# Designing a minibinder for a DUF192 domain-containing protein

The target is a DUF192 domain-containing protein from a Verrucomicrobiota bacterium.

Target sequence: MISVFRKDGLPLVHNVEWGSGSWRRARGLIGAASLSTDHGLVLVPCRAIHTWFMRFSLDIIFFSHEGRVVRMAARVKPFRMVWGGWLAWGVMEMQSGWFPWAHLKEGDQLIFKSKEGKSC

Starting binder: DEEALEELEEALFDEMERVFHEALDRVLGRLGEPSEETKEAFLELIERAMEVFVRVSDELRRQ

Here is the predicted structure of the unmutated complex.
């Protein structure tokens, strides 16, 4: 589990699973009826996602290798595909309806902190 | 040049989504809910197409 912050320390999401390498790791979302609030999934490397056969809408944030937001897509409905762009290196996915979009814009720096690893 | 490539990539990606919508509608339109096996096959097709797309994008920008 990891937590995600804006560079200035503003907490964004507290319970994010970190997945490496494959859309197949995200397939668990396809069967789920929902995700909890304050929960997300990060996939790296990942520059595109799809929502085929999902049962809820997603909020999507693509970020560069350095952790900068390069593309945002809110309320992506099931049966869609989203290209993050050539600068995208990873993506964070969340169920729509709770993420504080007013506090994030393209270019913002994200900070990822492991709850098991010390943040100091 | 990079803006043109990005615009092309977005347009092609959107077209790929449209094609998969048409494909699903044509193959499964009269069957109602697809079986789990059919869903898995379609997902595999989509994900492989996305992998190829990413490789093409990387190759175009490697020059």
């Amino acid at each position: 589990m990891i937590s995600v912050f804006r560079k200035d320390g503003l907490p964004l999401v507290h319970n994010v699973e970190w997945g490496s390498g494959s859309w197949r790791r995200a397939r668990g979302l396809i069967g789920a009826a929902s995700l909890s609030t304050d929960h997300g999934l990060v996939l790296v490397p990942c520059r595109a996602i799809h929502t085929w056969f999902m049962r809820f809408s997603l909020d999507i944030i693509f970020f560069s290798h350095e952790g900068r937001v390069v593309r945002m897509a809110a309320r992506v409905k099931p049966f869609r595909m989203v290209w993050g762009g050539w600068l995208a290196w990873g993506v964070m996915e969340m169920q729509s309806g709770w993420f504080p979009w007013a506090h994030l814009k393209e270019g913002d720096q994200l900070i990822f902190k492991s709850k098991e690893g010390k943040s100091c | 040049d990079e803006e043109a490539l990005e615009e092309l990539e977005e347009a092609l990606f959107d077209e790929m989504e449209r094609v998969f919508h048409e494909a699903l509608d044509r193959v499964l339109g009269r069957l109602g809910e697809p079986s789990e096996e059919t869903k898995e096959a379609f997902l595999e097709l989509i994900e492989r197409a996305m992998e190829v797309f990413v490789r093409v994008s990387d190759e175009l920008r490697r020059q």

All structures and binding changes here are computed predictions, not experimental observations.

## 1. E2L+D58S

Problem: In the starting binder, our first baseline, E2 has no steady target contact and D58 forms a salt bridge with target R47. What does E2L+D58S do?

Solution: The candidate is predicted to bind about as well, so the baseline stays. L2 also makes no steady contact, while S58 rests against target W86. The salt bridge may be dispensable, or new packing may offset its loss.

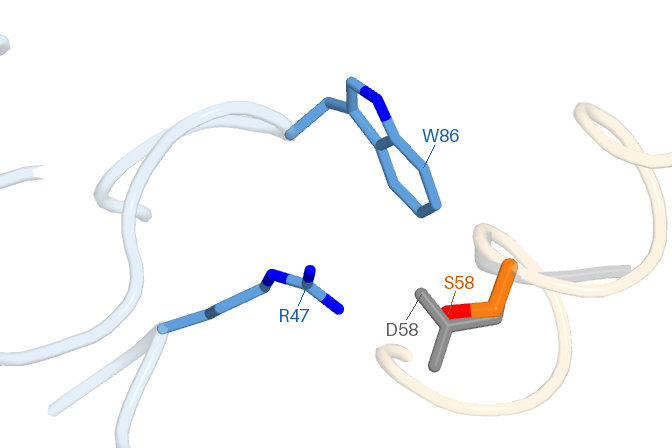
D58S near target R47 and W86, with the old side chain gray, the new one orange and target residues blue. Only one of the repeated predictions is pictured each time, with dashes for its possible hydrogen bonds; a bond that most other predictions lack is treated as absent in the text.

## 2. E9Q+E17Q

Problem: On the binder's first helix, E9 touches target W83, while E17 lies against target R80 and M81 and hydrogen-bonds to the M81 backbone. What if E9Q+E17Q removes their charges?

Solution: Predicted binding is worse. Q17 keeps the glutamate's contacts, but Q9 shifts to target W86. Losing negative charge may be unfavorable on this arginine-rich surface.

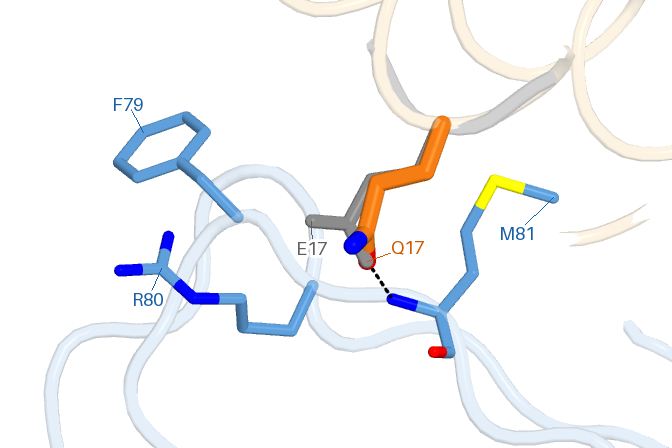
E17Q beside target F79, R80 and M81.

## 3. H21F+L43F

Problem: Binder H21 touches target W52 and F79 and hydrogen-bonds to the F79 backbone. On the second helix, L43 meets target R27, I30 and F53. How does H21F+L43F fare?

Solution: It is predicted to bind worse. F43 extends its reach to target H50 and W52, and F21 keeps its neighbors but loses the hydrogen bond. Extra hydrophobic contact may not make up for leaving a backbone group without its partner.

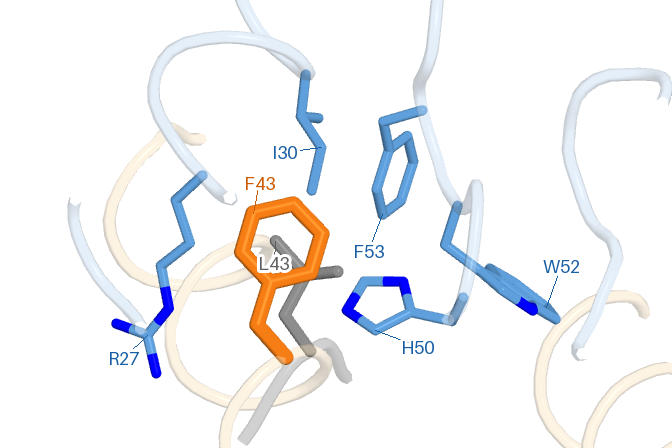
L43F among target R27, I30, H50, W52 and F53.

## 4. L24V+R61F

Problem: Binder L24 sits against target W52, F53 and F79, and R61, near the binder's end, lies on target W86. What follows from L24V+R61F?

Solution: Binding is predicted to worsen. F61 still meets target W86, but V24 reaches only W52. Valine may be too short for this aromatic cluster, though the lost arginine could matter too.

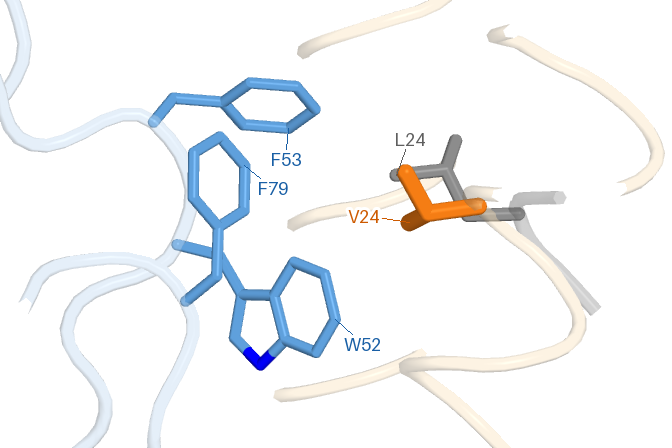
L24V with target W52, F53 and F79.

## 5. E51L+R61M

Problem: Binder E51 touches target W23, and R61 touches target W86. How does the more hydrophobic E51L+R61M compare?

Solution: This candidate is predicted to bind worse. Each new side chain keeps its tryptophan partner, so the contacts offer little explanation. One possibility is that methionine cannot replace arginine's cation–π attraction to the ring.

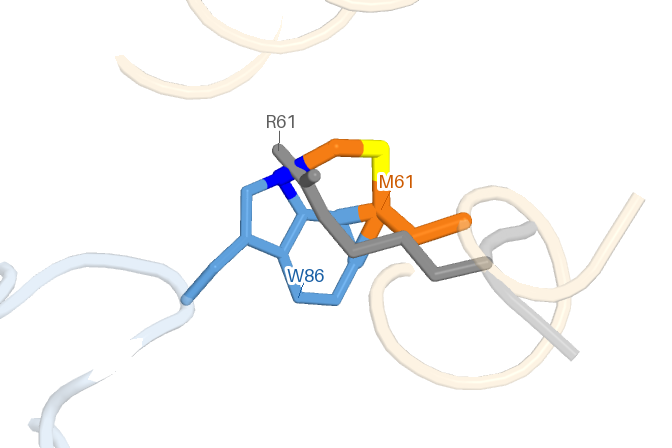
R61M next to target W86.

## 6. E17Q+E51L

Problem: Binder E17 contacts target R80 and M81, and E51 contacts target W23. What happens when E17Q+E51L combines these earlier substitutions?

Solution: Predicted binding barely changes, and the baseline stands. Q17 and L51 retain their partners, while binder H21 moves its hydrogen bond from target F79 to R80. Since this pair is tolerated, E9Q and R61M become the likelier causes in candidates 2 and 5.

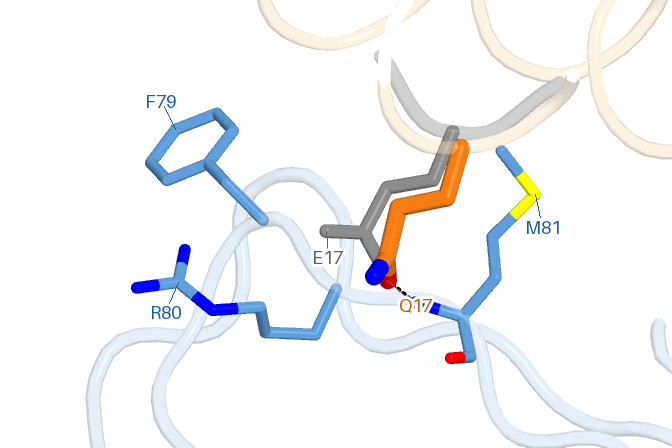
E17Q alongside target F79, R80 and M81.

## 7. E47D+M50A

Problem: Binder E47 touches target W23, forms a salt bridge with R27 and hydrogen-bonds to H50. Binder M50 nestles among target W23, A48, I49, H50 and M81. What does shortening them with E47D+M50A do?

Solution: The shorter pair is predicted to bind worse. D47 keeps the polar links and adds a salt bridge to target R24, but A50 touches only W23. The space left by methionine is the likelier cost.

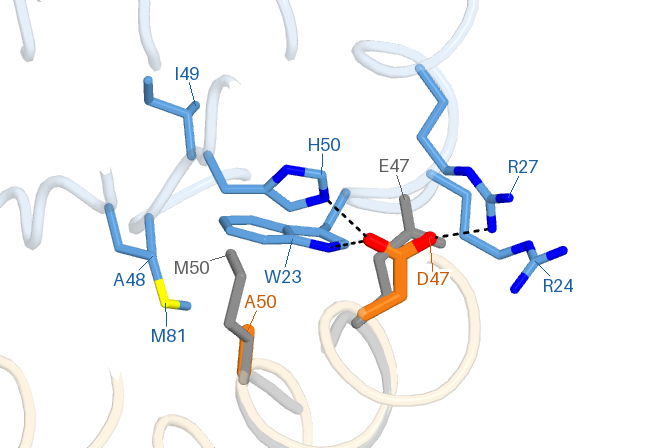
E47D+M50A with target W23, R24, R27, A48, I49, H50 and M81.

## 8. H21W+R61L

Problem: Binder H21 touches target W52 and hydrogen-bonds to the F79 backbone, while R61 lies on target W86. What is the effect of H21W+R61L?

Solution: Worse binding is predicted. W21 packs against target W52 and F79 without the hydrogen bond, L61 has no steady contact, and binder E40 loses its salt bridge to target R27. Any of these losses could contribute.

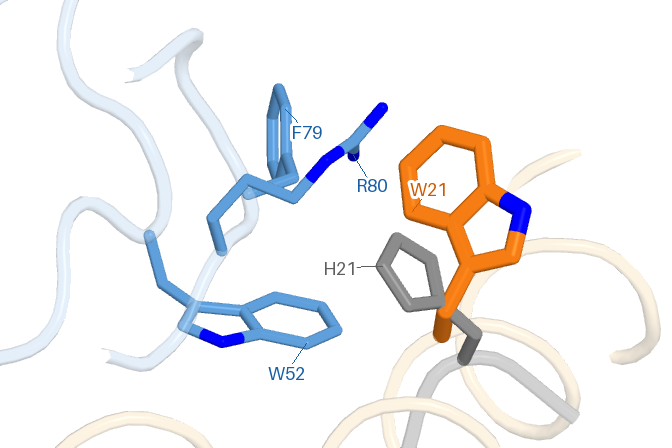
H21W near target W52, F79 and R80.

## 9. E40N+E51P

Problem: Binder E40 pairs with target R27, and E51 rests on target W23. Where does E40N+E51P lead?

Solution: It leads to worse predicted binding. N40 only grazes target R27, and P51 loses steady contact. Leucine appeared acceptable at 51, but proline lacks the backbone NH that a helix needs and may distort this one.

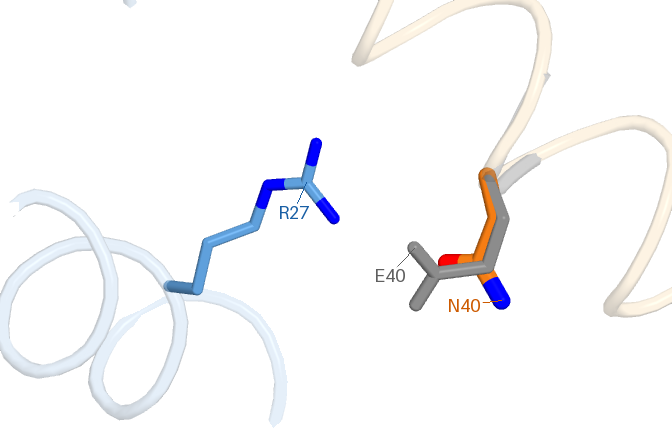
E40N opposite target R27.

## 10. F20M+E47H

Problem: Binder F20 packs against target W52 and M81, while E47 engages target W23, R27 and H50. How does F20M+E47H compare?

Solution: The candidate is predicted to bind about the same and is not kept. M20 retains only target M81, and H47 only target W23. Neither original side chain seems essential, although a new salt bridge from binder E17 to target R80 may compensate.

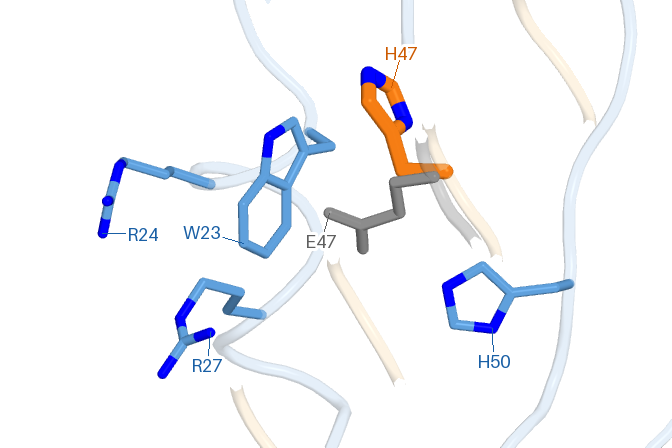
E47H with target W23, R24, R27 and H50.

## 11. F20V+V54D

Problem: Binder F20 meets target W52 and M81, while V54 only brushes target R47 and W83. What comes of F20V+V54D?

Solution: This pair is predicted to bind better and becomes the baseline. V20 just grazes target M81, and D54 grazes target W23 and R47, so direct contacts do not explain the gain. Aspartate may benefit from the arginine's nearby charge, or valine may let the helix settle differently.

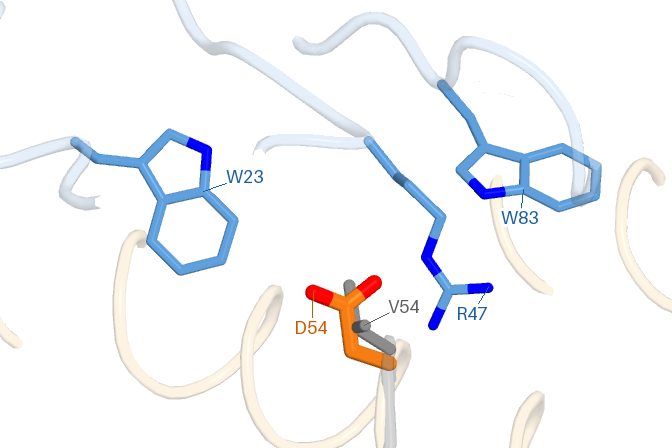
V54D near target W23, R47 and W83.

## 12. F13E+F53I

Problem: Binder F13 lies across target strand residues A48, M81, V82 and W83, and the binder's own F53 also touches target W83. What does F13E+F53I do?

Solution: Predicted binding is far worse. E13 and I53 each touch only target W83, and binder E10 loses its salt bridge to target R71. Putting a charge on this hydrophobic patch is probably costly, though the loss of the ring at 53 may add to it.

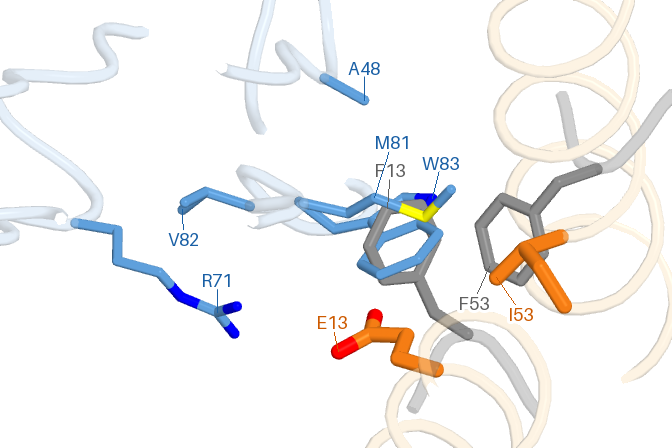
F13E+F53I with target A48, R71, M81, V82 and W83.

## 13. L28Q+R61T

Problem: In the current baseline, binder L28 touches target F53, and R61 touches target W86. How does L28Q+R61T fare?

Solution: It is predicted to bind worse. Q28 has no steady contact, while T61 stays on target W86. Lost hydrophobic packing may contribute, and once again a replacement for R61 accompanies a decline.

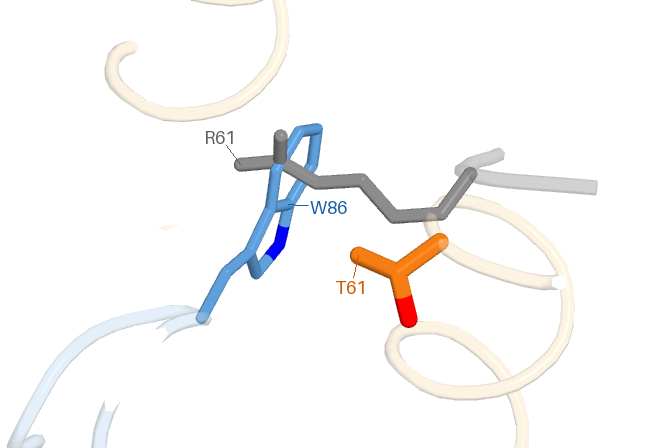
R61T beside target W86.

## 14. L24Y+M50I

Problem: Of the target's aromatic residues, binder L24 now reaches only W52. Binder M50 contacts target W23, A48, I49, H50 and M81. What about L24Y+M50I?

Solution: The candidate is predicted to bind better, making it the new baseline. Y24 spans target W52, F53 and F79, while I50 keeps target W23, H50 and M81. Binder E51 also gains a hydrogen bond to target W23. Tyrosine plausibly fills out the aromatic cluster while isoleucine preserves bulk that alanine lacked, but neither is tested alone.

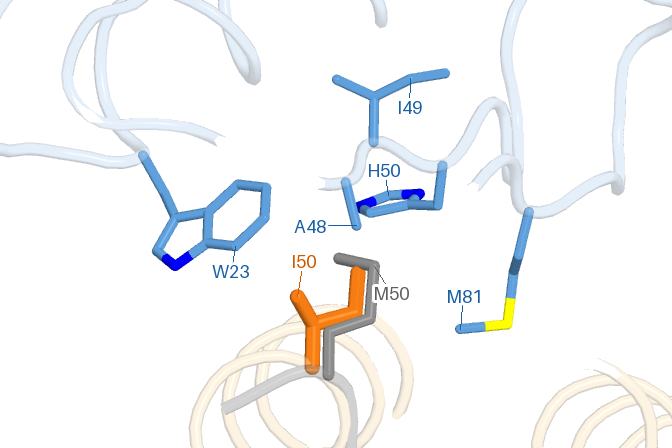
M50I among target W23, A48, I49, H50 and M81.

## 15. M16L+E47N

Problem: Binder M16 rests on target M81, while E47 touches target W23 and pairs with R27. What does M16L+E47N change?

Solution: Predicted binding is essentially unchanged, so the baseline holds. L16 keeps target M81, and N47 stays on target W23 while trading the salt bridge for a hydrogen bond to target H50. As in candidate 10, the negative charge at 47 appears optional.

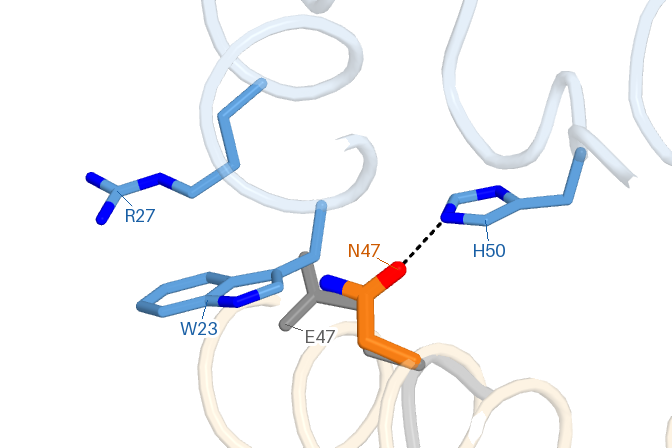
E47N with target W23, R27 and H50.

## 16. I46L+R61G

Problem: Binder I46 packs against target H50 and W52, and R61 against target W86. What results from I46L+R61G?

Solution: The pair is predicted to bind far worse. L46 keeps its neighbors and adds target M81, but G61 makes no steady contact, and binder E6 loses a salt bridge to target R71. Glycine removes the side chain and may fray the helix end, although leucine's different shape could also matter.

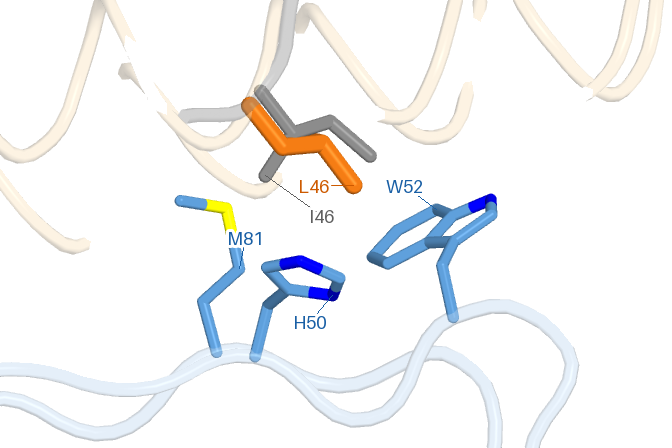
I46L against target H50, W52 and M81.

## 17. E9Y+E44Y

Problem: Binder E9 touches target W83, and E44 barely reaches target R27. How does E9Y+E44Y compare?

Solution: Far worse binding is predicted. Y9 touches target W83 and W86, while Y44 still only skims target R27, so the contacts do not account for the drop. As with E9Q, removing negative charge may weaken attraction to the target's arginines.

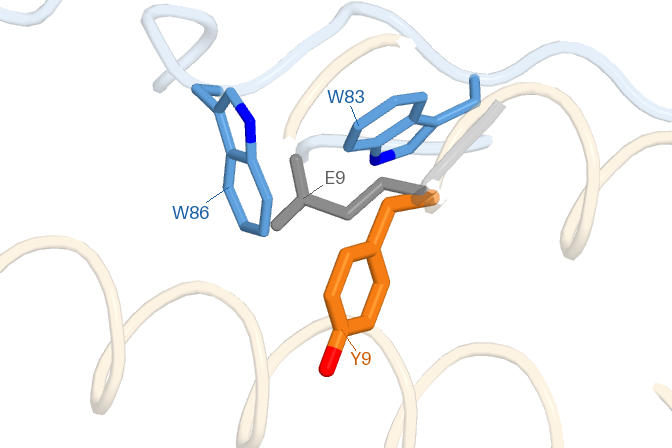
E9Y with target W83 and W86.

## What the predictions favor

The best design is candidate 14, which carries F20V+L24Y+M50I+V54D and is predicted to bind far better than the starting binder.

Final binder: DEEALEELEEALFDEMERVVHEAYDRVLGRLGEPSEETKEAFLELIERAIEVFDRVSDELRRQ

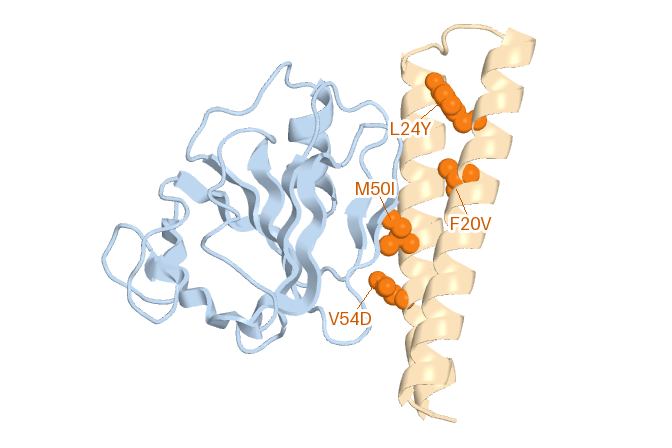
The final complex, with the target pale blue, the binder pale orange and the side chains that differ from the start as orange spheres.

Because substitutions come in pairs, the preferences at individual positions are inferences. The predictions favor a hydrophobic center, with binder F13 on the target's strand patch around M81 and W83, and a substantial nonpolar side chain such as isoleucine at binder 50, between target W23, H50 and M81. Around target W52, F53 and F79, they favor tyrosine at binder 24 alongside valine at 20, with L43 and I46 retained.

Among the binder's polar residues, they favor H21, which hydrogen-bonds to the target F79 backbone, and R61 on target W86. Every candidate replacing either is predicted to bind worse, as is each that replaces E9. In the final model, acidic residues meet the target's arginines: E6 and E10 pair with R71, E17 with R80, E47 with R27, and D54 and D58 with R47. The charges at 17, 47 and 58 appear individually replaceable.

The predictions argue against a charge at binder 13, small side chains at 24 or 50, proline or glycine in the second helix, and adding aromatic rings at 9, 21 or 43 simply to gain contact.